The target was a HEAT repeat domain-containing protein from Zooshikellaceae.

Target sequence: MPSSIEQKLNNWDGKSTDTISSIYNQYVNSKVFIPTLVTLTKSTQLQKGATWLLKKYCENALKLSDNHIVEIYQNTCSLTSWEAKLHILQCIPYMPIKHVSVKAVEIFLRQCLSERNKFVRAWAYHGFYELATQHPTFQQEVKAFFEMALRDEPASVKARIRNILKQPEAKWLKQ

Starting nanobody, numbered sequentially along the chain: DVQLQASGGGSVQAGGSLRLSCVASQNVSRFFDMGWYRQVPGSQRERVALIKFAGTKYAGSVEGRFTISRDNAKNSIYLQMNNLKPEDSAVYYCRAWKDDDYWGQGTQVTVSS

Modelled complex:
Amino acid sequence: MPSSIEQKLNNWDGKSTDTISSIYNQYVNSKVFIPTLVTLTKSTQLQKGATWLLKKYCENALKLSDNHIVEIYQNTCSLTSWEAKLHILQCIPYMPIKHVSVKAVEIFLRQCLSERNKFVRAWAYHGFYELATQHPTFQQEVKAFFEMALRDEPASVKARIRNILKQPEAKWLKQ
Amino acid sequence: DVQLQASGGGSVQAGGSLRLSCVASQNVSRFFDMGWYRQVPGSQRERVALIKFAGTKYAGSVEGRFTISRDNAKNSIYLQMNNLKPEDSAVYYCRAWKDDDYWGQGTQVTVSS
């Protein structure tokens, strides 16, 4: 039974939502599910599936431990797939950014702002919003990023930024 | 689509307590932000309390008296309101946000002096 999750992810075509949802449903209650997925975020071949499963876990109300969150953030330097980057960016609102993780998150977000994929960039701006909301020393720089994005980014990225600007916690972006 | 049902309002004497409930048609942990807002006629809705994964925040006028909480098993958030004052009288709305805003229908709170 070691690597059952790993074997199933190896056999996934990288596309079938039914298949990866079935993997989620089969293993989500296993004690080794989260530790295995966190390790697999470091795998170039398996990170797309591993991060998809982590995102699903967050969206289904299940809590990640603080140690796993820190490890996920530390492992972002290993992400090469734009899909894996997107999945982790979409997890950030579920994952408090403790002081120990700030540098890793900052580096990851800056890399994601340079990505060709507009969905990755849209969620990188959302990630910067979360970082600066929790760590105010970033607020001046992130405000400048949002102002530039409203001039220069495609409509879908601007739409996410405008949705963020409507939030009560985003007052500092509008000053 | 997401539907929110707010309840628990009513009339109470100053110094009393009420607990508001908001039940969502979907799992409340899906949302990045959930919260309570209130509105008196002729005014804008004001944020009363916010709960997100990074923590909670309160309006200054209610801090120490009101507590927001989330119960994922019941798909609900709550607002415990203690030491109520006449200026707390309003219609209270719950809100959920991820990509779109979703609002409950509101529940009336009336605090008599």

All structures and binding outcomes described here were computed predictions, with no experimental measurements behind them.

The first design carried Phe53Asp in the binder's CDR2, where the phenylalanine had rested against target Tyr94. Predicted affinity fell sharply, and the starting nanobody was retained. No reliable binding pose emerged. The likely reason was that a small, charged carboxylate, which is costly to remove from water, made a poor replacement for a nonpolar ring against the tyrosine.

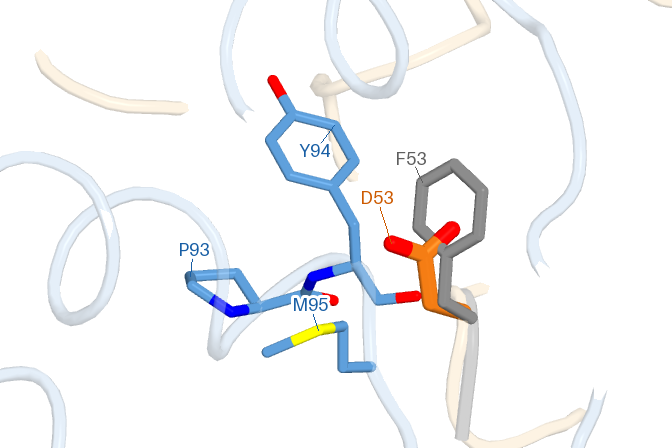
Phe53Asp laid onto the earlier pose, with the old side chain gray, the new one orange, and target Pro93, Tyr94 and Met95 blue. Only one of the repeated predictions is pictured each time, with dashes for its possible hydrogen bonds; the text goes by what most predictions agree on, which may be fewer bonds.

The next design combined Ser29Gly/Arg30Val/Lys52Arg. In CDR1, Ser29 had touched target Ala61 and hydrogen-bonded to its backbone, and the backbone of Arg30 had bonded to target Tyr94; in CDR2, Lys52 had formed a salt bridge with target Glu130. The combination was predicted to diminish binding greatly and was discarded. The complex could not be modelled with confidence, so no single substitution or contact could be blamed.

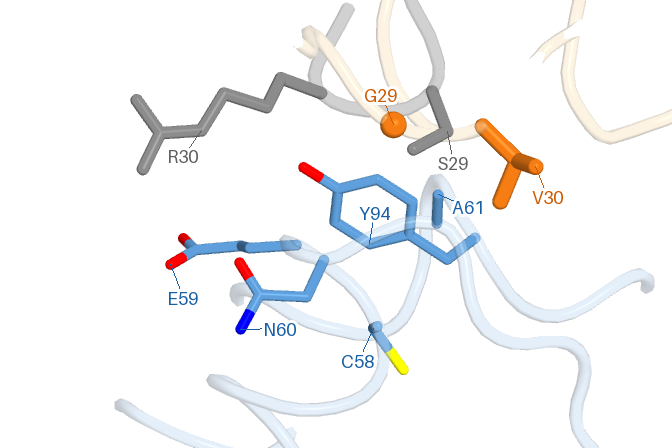
Arg30Val and Ser29Gly laid onto the earlier pose, near target Glu59, Ala61 and Tyr94.

Phe32Pro/Phe53Pro/Asp101Gly altered all three binding loops. Phe32 had lain against target Pro93, Tyr94, Trp123 and His126, and Phe53 against Tyr94, while Asp101 had grazed target Gln167. Predicted affinity rose, making this the best design so far.

In a shifted pose, Pro32 kept target Pro93 and Tyr94 as partners, Pro53 reached target Pro96 as well as Tyr94, and Gly101 made no lasting contact. Binder Asp33 and Leu50 settled against target Pro168, and binder Arg47 exchanged its salt bridge with target Glu169 for a hydrogen bond to the Pro168 backbone. Binder Ser29 lost its hold on target Ala61. The compact, rigid prolines may have reseated the loops, although no substitution was tested alone.

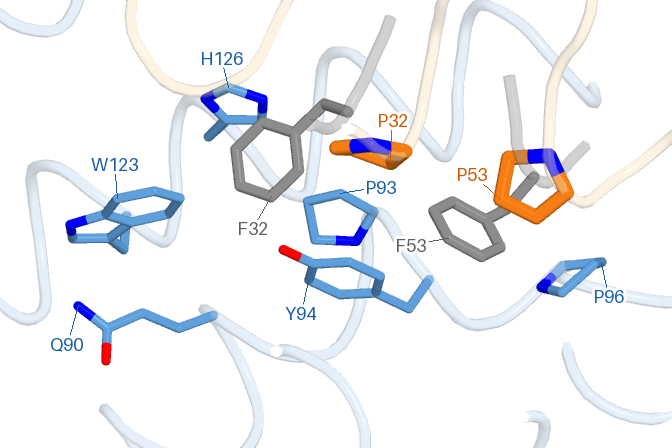
Phe32Pro and Phe53Pro beside target Pro93, Tyr94, Pro96, Trp123 and His126.

On this new background, Lys98Leu/Asp99Thr removed two charges from CDR3. Lys98 had brushed target Glu59, Tyr94, His126 and Gln167, and Asp99 had been salt-bridged to target Arg160. Predicted affinity was essentially unchanged, and the pair was not kept. The Leu98 backbone hydrogen-bonded to target Gln167, and Thr99 leaned on target Trp123 and Arg160, while binder Asp100 lost its salt bridge with target Lys166. The new contacts perhaps offset the lost charge pairs.

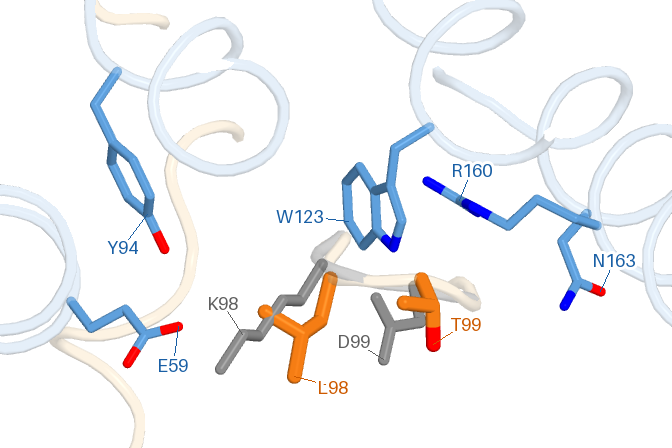
Asp99Thr and Lys98Leu with target Glu59, Tyr94, Trp123, Arg160 and Asn163.

Arg30Lys/Pro53Arg/Lys98Tyr replaced an arginine lying against target Ala61, the proline on target Tyr94 and Pro96, and the loosely engaged CDR3 lysine. A steep fall in predicted affinity followed, and the design yielded no dependable pose. As with aspartate earlier, a charge at position 53 may have suited the nonpolar patch poorly, but the other substitutions could also have contributed.

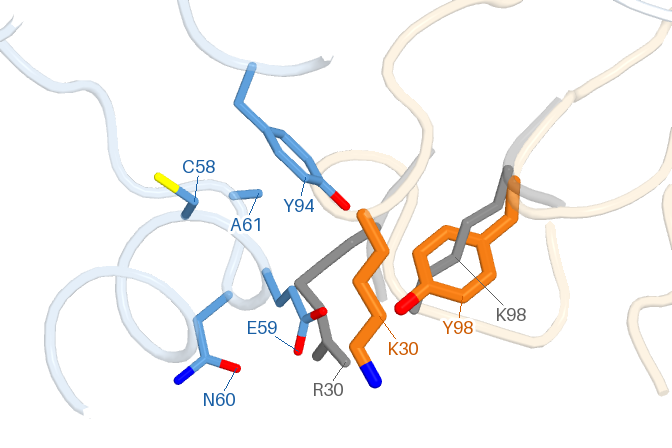
Arg30Lys and Lys98Tyr laid onto the earlier pose, near target Glu59, Ala61 and Tyr94.

Trp97Phe changed a CDR3 residue that had hydrogen-bonded to the backbone of target Lys166 and covered target Gln167 and Pro168. This substitution was predicted to diminish binding. Of those partners, Phe97 retained only Pro168, and binder Asn72 also parted from target Ala61. Phenylalanine is smaller than tryptophan and lacks its ring NH, so the indole probably mattered both for its breadth and as a hydrogen-bond donor.

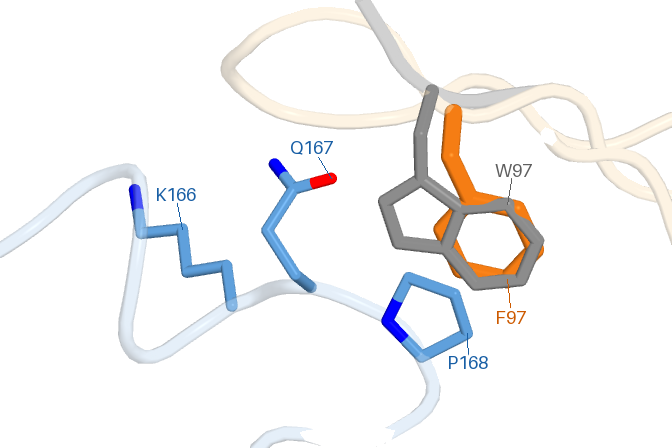
Trp97Phe beside target Lys166, Gln167 and Pro168.

In CDR1, Arg30Asn/Pro32Leu exchanged the arginine touching target Ala61 and the proline seated on target Pro93 and Tyr94. Predicted affinity fell far below that of the best design so far. With no trustworthy model of the complex, contacts offered no explanation, though a change in loop shape was one possibility.

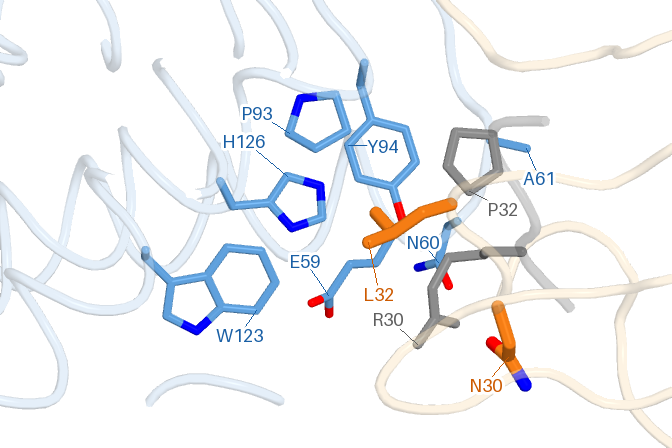
Arg30Asn and Pro32Leu with target Ala61, Pro93, Tyr94, Trp123 and His126.

Arg30Lys/Pro32Tyr varied the same two neighbors of target Ala61, Pro93 and Tyr94. Here predicted affinity fell, though less steeply. Tyr32 still met target Pro93 and Tyr94, whereas Lys30 no longer lay against Ala61 and only skimmed target Glu59 and Tyr94. Either the looser contact at position 30 or the loss of proline's rigidity could have been responsible.

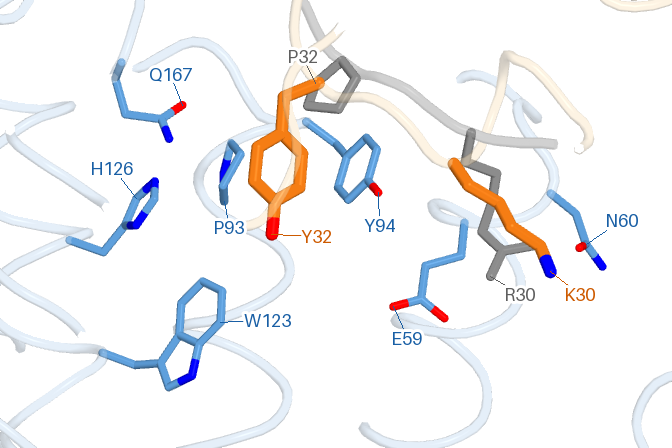
Pro32Tyr and Arg30Lys with target Glu59, Pro93, Tyr94, Trp123 and His126.

Arg30Lys/Lys98Arg preserved both positive charges, at one position that had contacted target Ala61 and another that had lightly touched target Glu59, Tyr94, His126 and Gln167. The pair was predicted to diminish binding severely. Arg98 formed a salt bridge with target Glu59 and the Lys30 backbone bonded to Tyr94, but the pose moved, and binder Asp33, Arg47 and Leu50 lost their contacts with target Pro168. Although binder Tyr37 reached that proline instead, the gains apparently did not compensate.

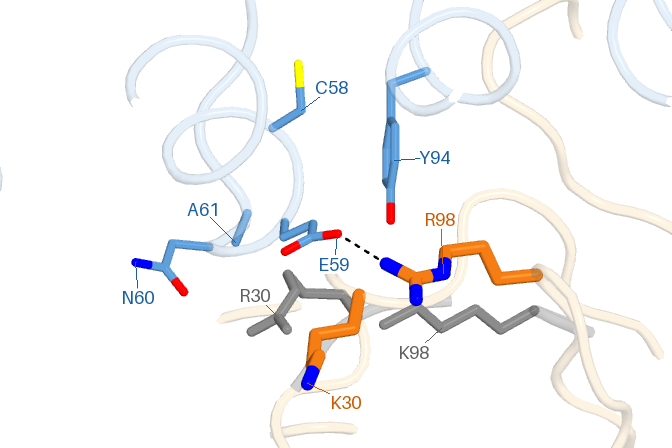
Lys98Arg and Arg30Lys near target Glu59, Ala61 and Tyr94.

Arg95Ser shortened a CDR3 side chain that had made only glancing contact with target Lys166. Predicted affinity fell. Ser95 had no consistent partner on the target, and binder Trp97 now leaned on target Lys166 but lost the hydrogen bond to its backbone. Binder Asp33 and Lys52 also lost their packing against target Pro168 and Glu169, respectively. Arg95 therefore seemed to act indirectly, by holding its neighbors in place.

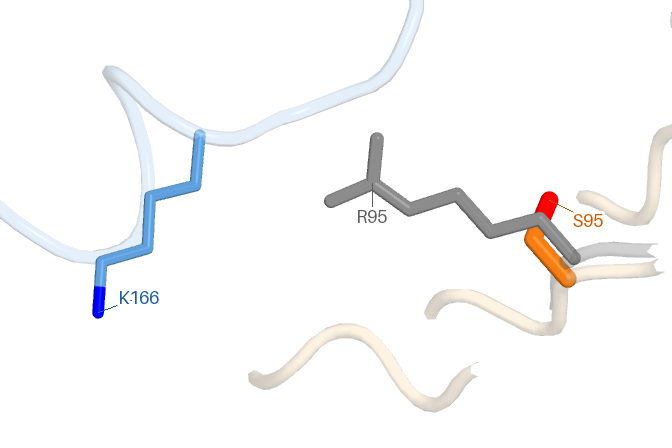
Arg95Ser beside target Lys166.

Another design carried Arg30Tyr/Leu50Pro/Pro53Arg. The original residues had contacted target Ala61, target Pro168 and Glu169, and target Tyr94 and Pro96, respectively. The result was a large fall in predicted affinity, with no convincing placement of the nanobody. Proline may have distorted the strand around position 50, and position 53 again carried a charge, but these effects could not be separated from that of Tyr30.

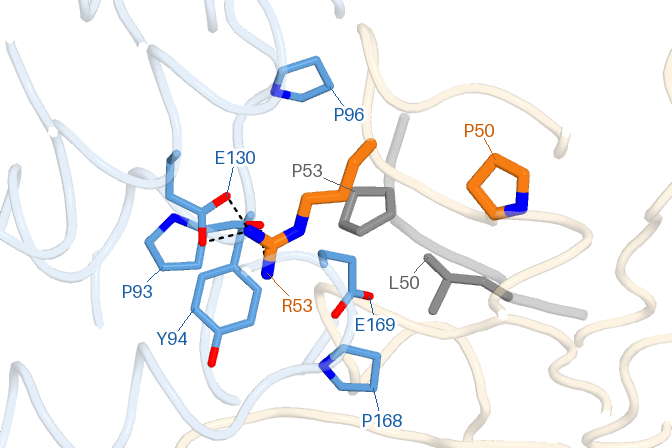
Pro53Arg and Leu50Pro with target Tyr94, Pro96, Glu130, Pro168 and Glu169.

Pro32Arg, made alone, replaced the proline resting on target Pro93 and Tyr94. Predicted affinity held about level, and the proline stayed. Arg32 contacted the same two residues, plausibly through the nonpolar stem of its side chain, which suggested that proline was not essential here. Binder Asp33 no longer sat close to the like charge of target Glu130, but this brought no evident net benefit.

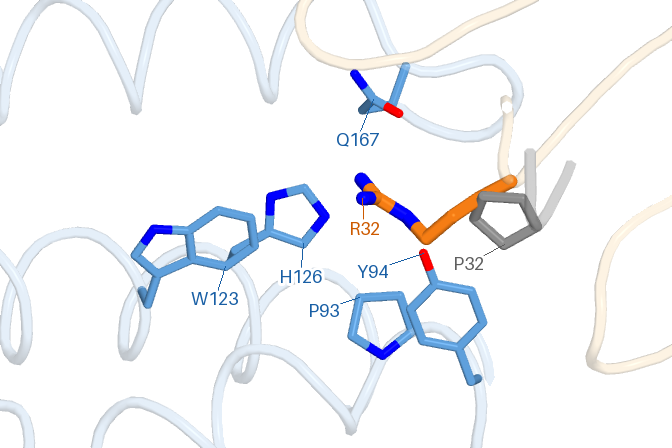
Pro32Arg with target Pro93, Tyr94, Trp123, His126 and Gln167.

Ser29Gly removed a CDR1 side chain that by now only brushed target Glu59 and Ala61. The substitution was predicted to boost binding and became part of the best design so far. Gly29 made just a faint contact with target Glu59, so the contacts did not explain the gain. Glycine may have let the loop adopt a less strained conformation.

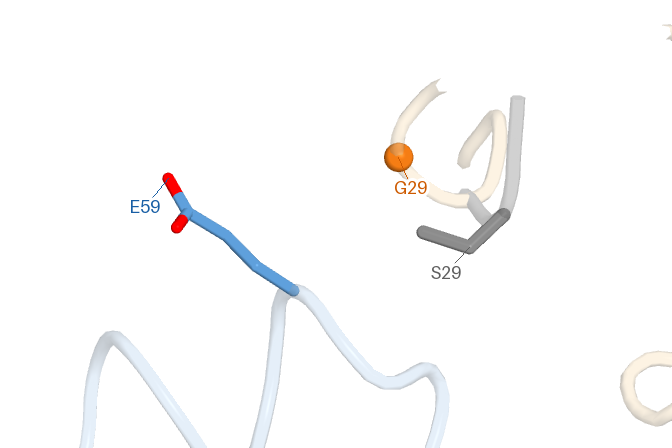
Ser29Gly beside target Glu59.

Pro32Phe/Leu50Phe placed aromatic rings where the binder had touched target Pro93 and Tyr94, and target Pro168 and Glu169, respectively. Predicted affinity fell markedly, and neither was kept. Phe32 regained target Trp123 and His126, but Phe50 touched only Glu169. At target Pro168, packing by binder Tyr37 and Arg47 replaced the Asp33 contact and the Arg47 hydrogen bond. Disturbing the fit around this proline probably cost more than the added aromatic contacts supplied, though either ring could have caused it.

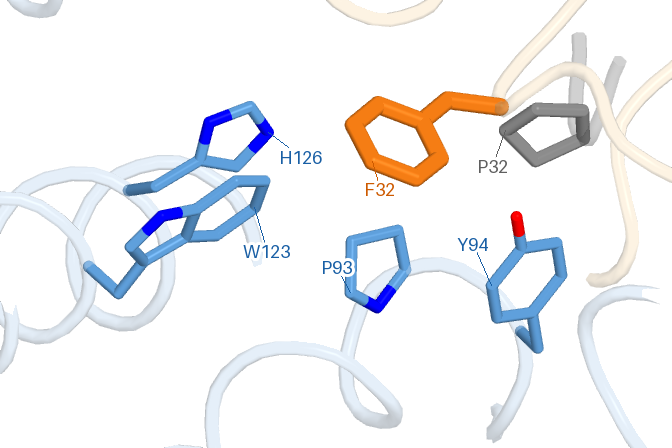
Pro32Phe with target Pro93, Tyr94, Trp123 and His126.

Arg30Val/Lys52Arg was then made in the design carrying Gly29. There, Arg30 had touched target Ala61 and hydrogen-bonded through its backbone to target Glu59 and Tyr94, while Lys52 had been salt-bridged to target Glu169. Predicted affinity rose, and both substitutions were carried forward.

Val30 kept the backbone bond to target Tyr94. Arg52 paired with target Glu130 while lying against Glu169, which gained a salt bridge from binder Arg47. Fuller pairing of these acidic residues was a plausible cause, although valine's share was unknown. Together with Ser29Gly, these same substitutions had sharply lowered the predicted affinity of the starting nanobody, so their effect depended on the Phe32Pro/Phe53Pro/Asp101Gly background.

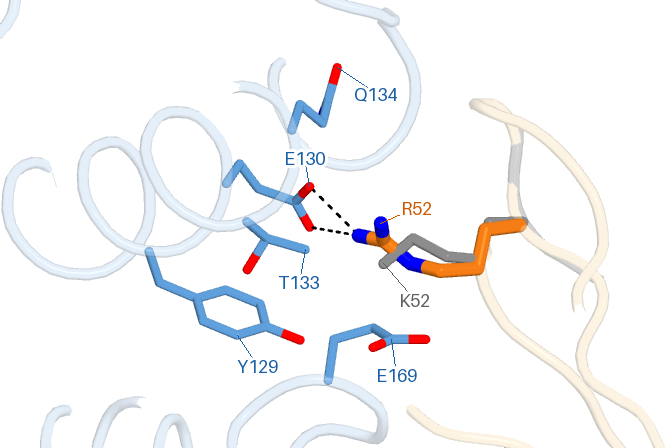
Lys52Arg with target Tyr129, Glu130, Thr133, Gln134 and Glu169.

Pro32Arg was tried again in this updated setting, where the proline still lay on target Pro93 and Tyr94. It left predicted binding much as it was and was not adopted. Arg32 preserved both contacts, which probably explained the tolerance, although binder Val30 lost its backbone hydrogen bond to target Tyr94.

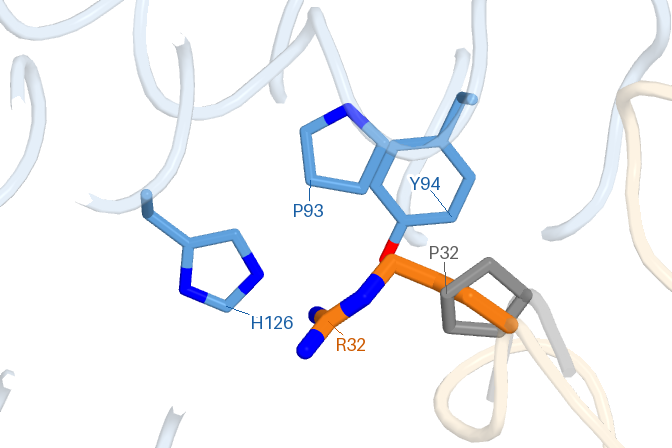
Pro32Arg beside target Pro93, Tyr94 and His126.

The best design overall carried Ser29Gly/Arg30Val/Phe32Pro/Lys52Arg/Phe53Pro/Asp101Gly. Its interface was modelled with confidence, and its predicted affinity was far above that of the starting nanobody.

Final sequence: DVQLQASGGGSVQAGGSLRLSCVASQNVGVFPDMGWYRQVPGSQRERVALIRPAGTKYAGSVEGRFTISRDNAKNSIYLQMNNLKPEDSAVYYCRAWKDDGYWGQGTQVTVSS

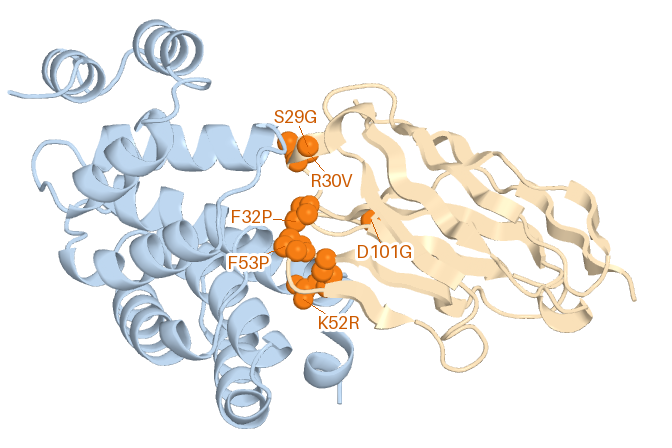
The final complex, with the target pale blue, the binder pale orange and the side chains that differ from the start as orange spheres.

Taken together, the predictions favored a binder that covered two nonpolar patches and paired the charges around them. At target Pro93, Tyr94 and Pro96, they favored proline at binder position 53 and either proline or arginine at 32, with Gly29 and Val30 nearby once the prolines and Gly101 were present. Around target Pro168, they favored packing by binder Asp33, Leu50 and Trp97, with Arg47 and Trp97 hydrogen-bonding to the target backbone and Arg95 apparently in support. Basic side chains at binder positions 47, 52 and 57 complemented target Glu130 and Glu169. Binder Asp99 and Asp100 met target Arg160 and Lys166, though these salt bridges appeared replaceable.

The predictions disfavored a smaller ring at binder position 97, serine at 95 and aspartate at 53. Arginine at 53, lysine at 30 and replacements of Leu50 also fared poorly, but were seen only alongside other substitutions. New contacts elsewhere did not raise predicted affinity when they came at the expense of the fit around target Pro168.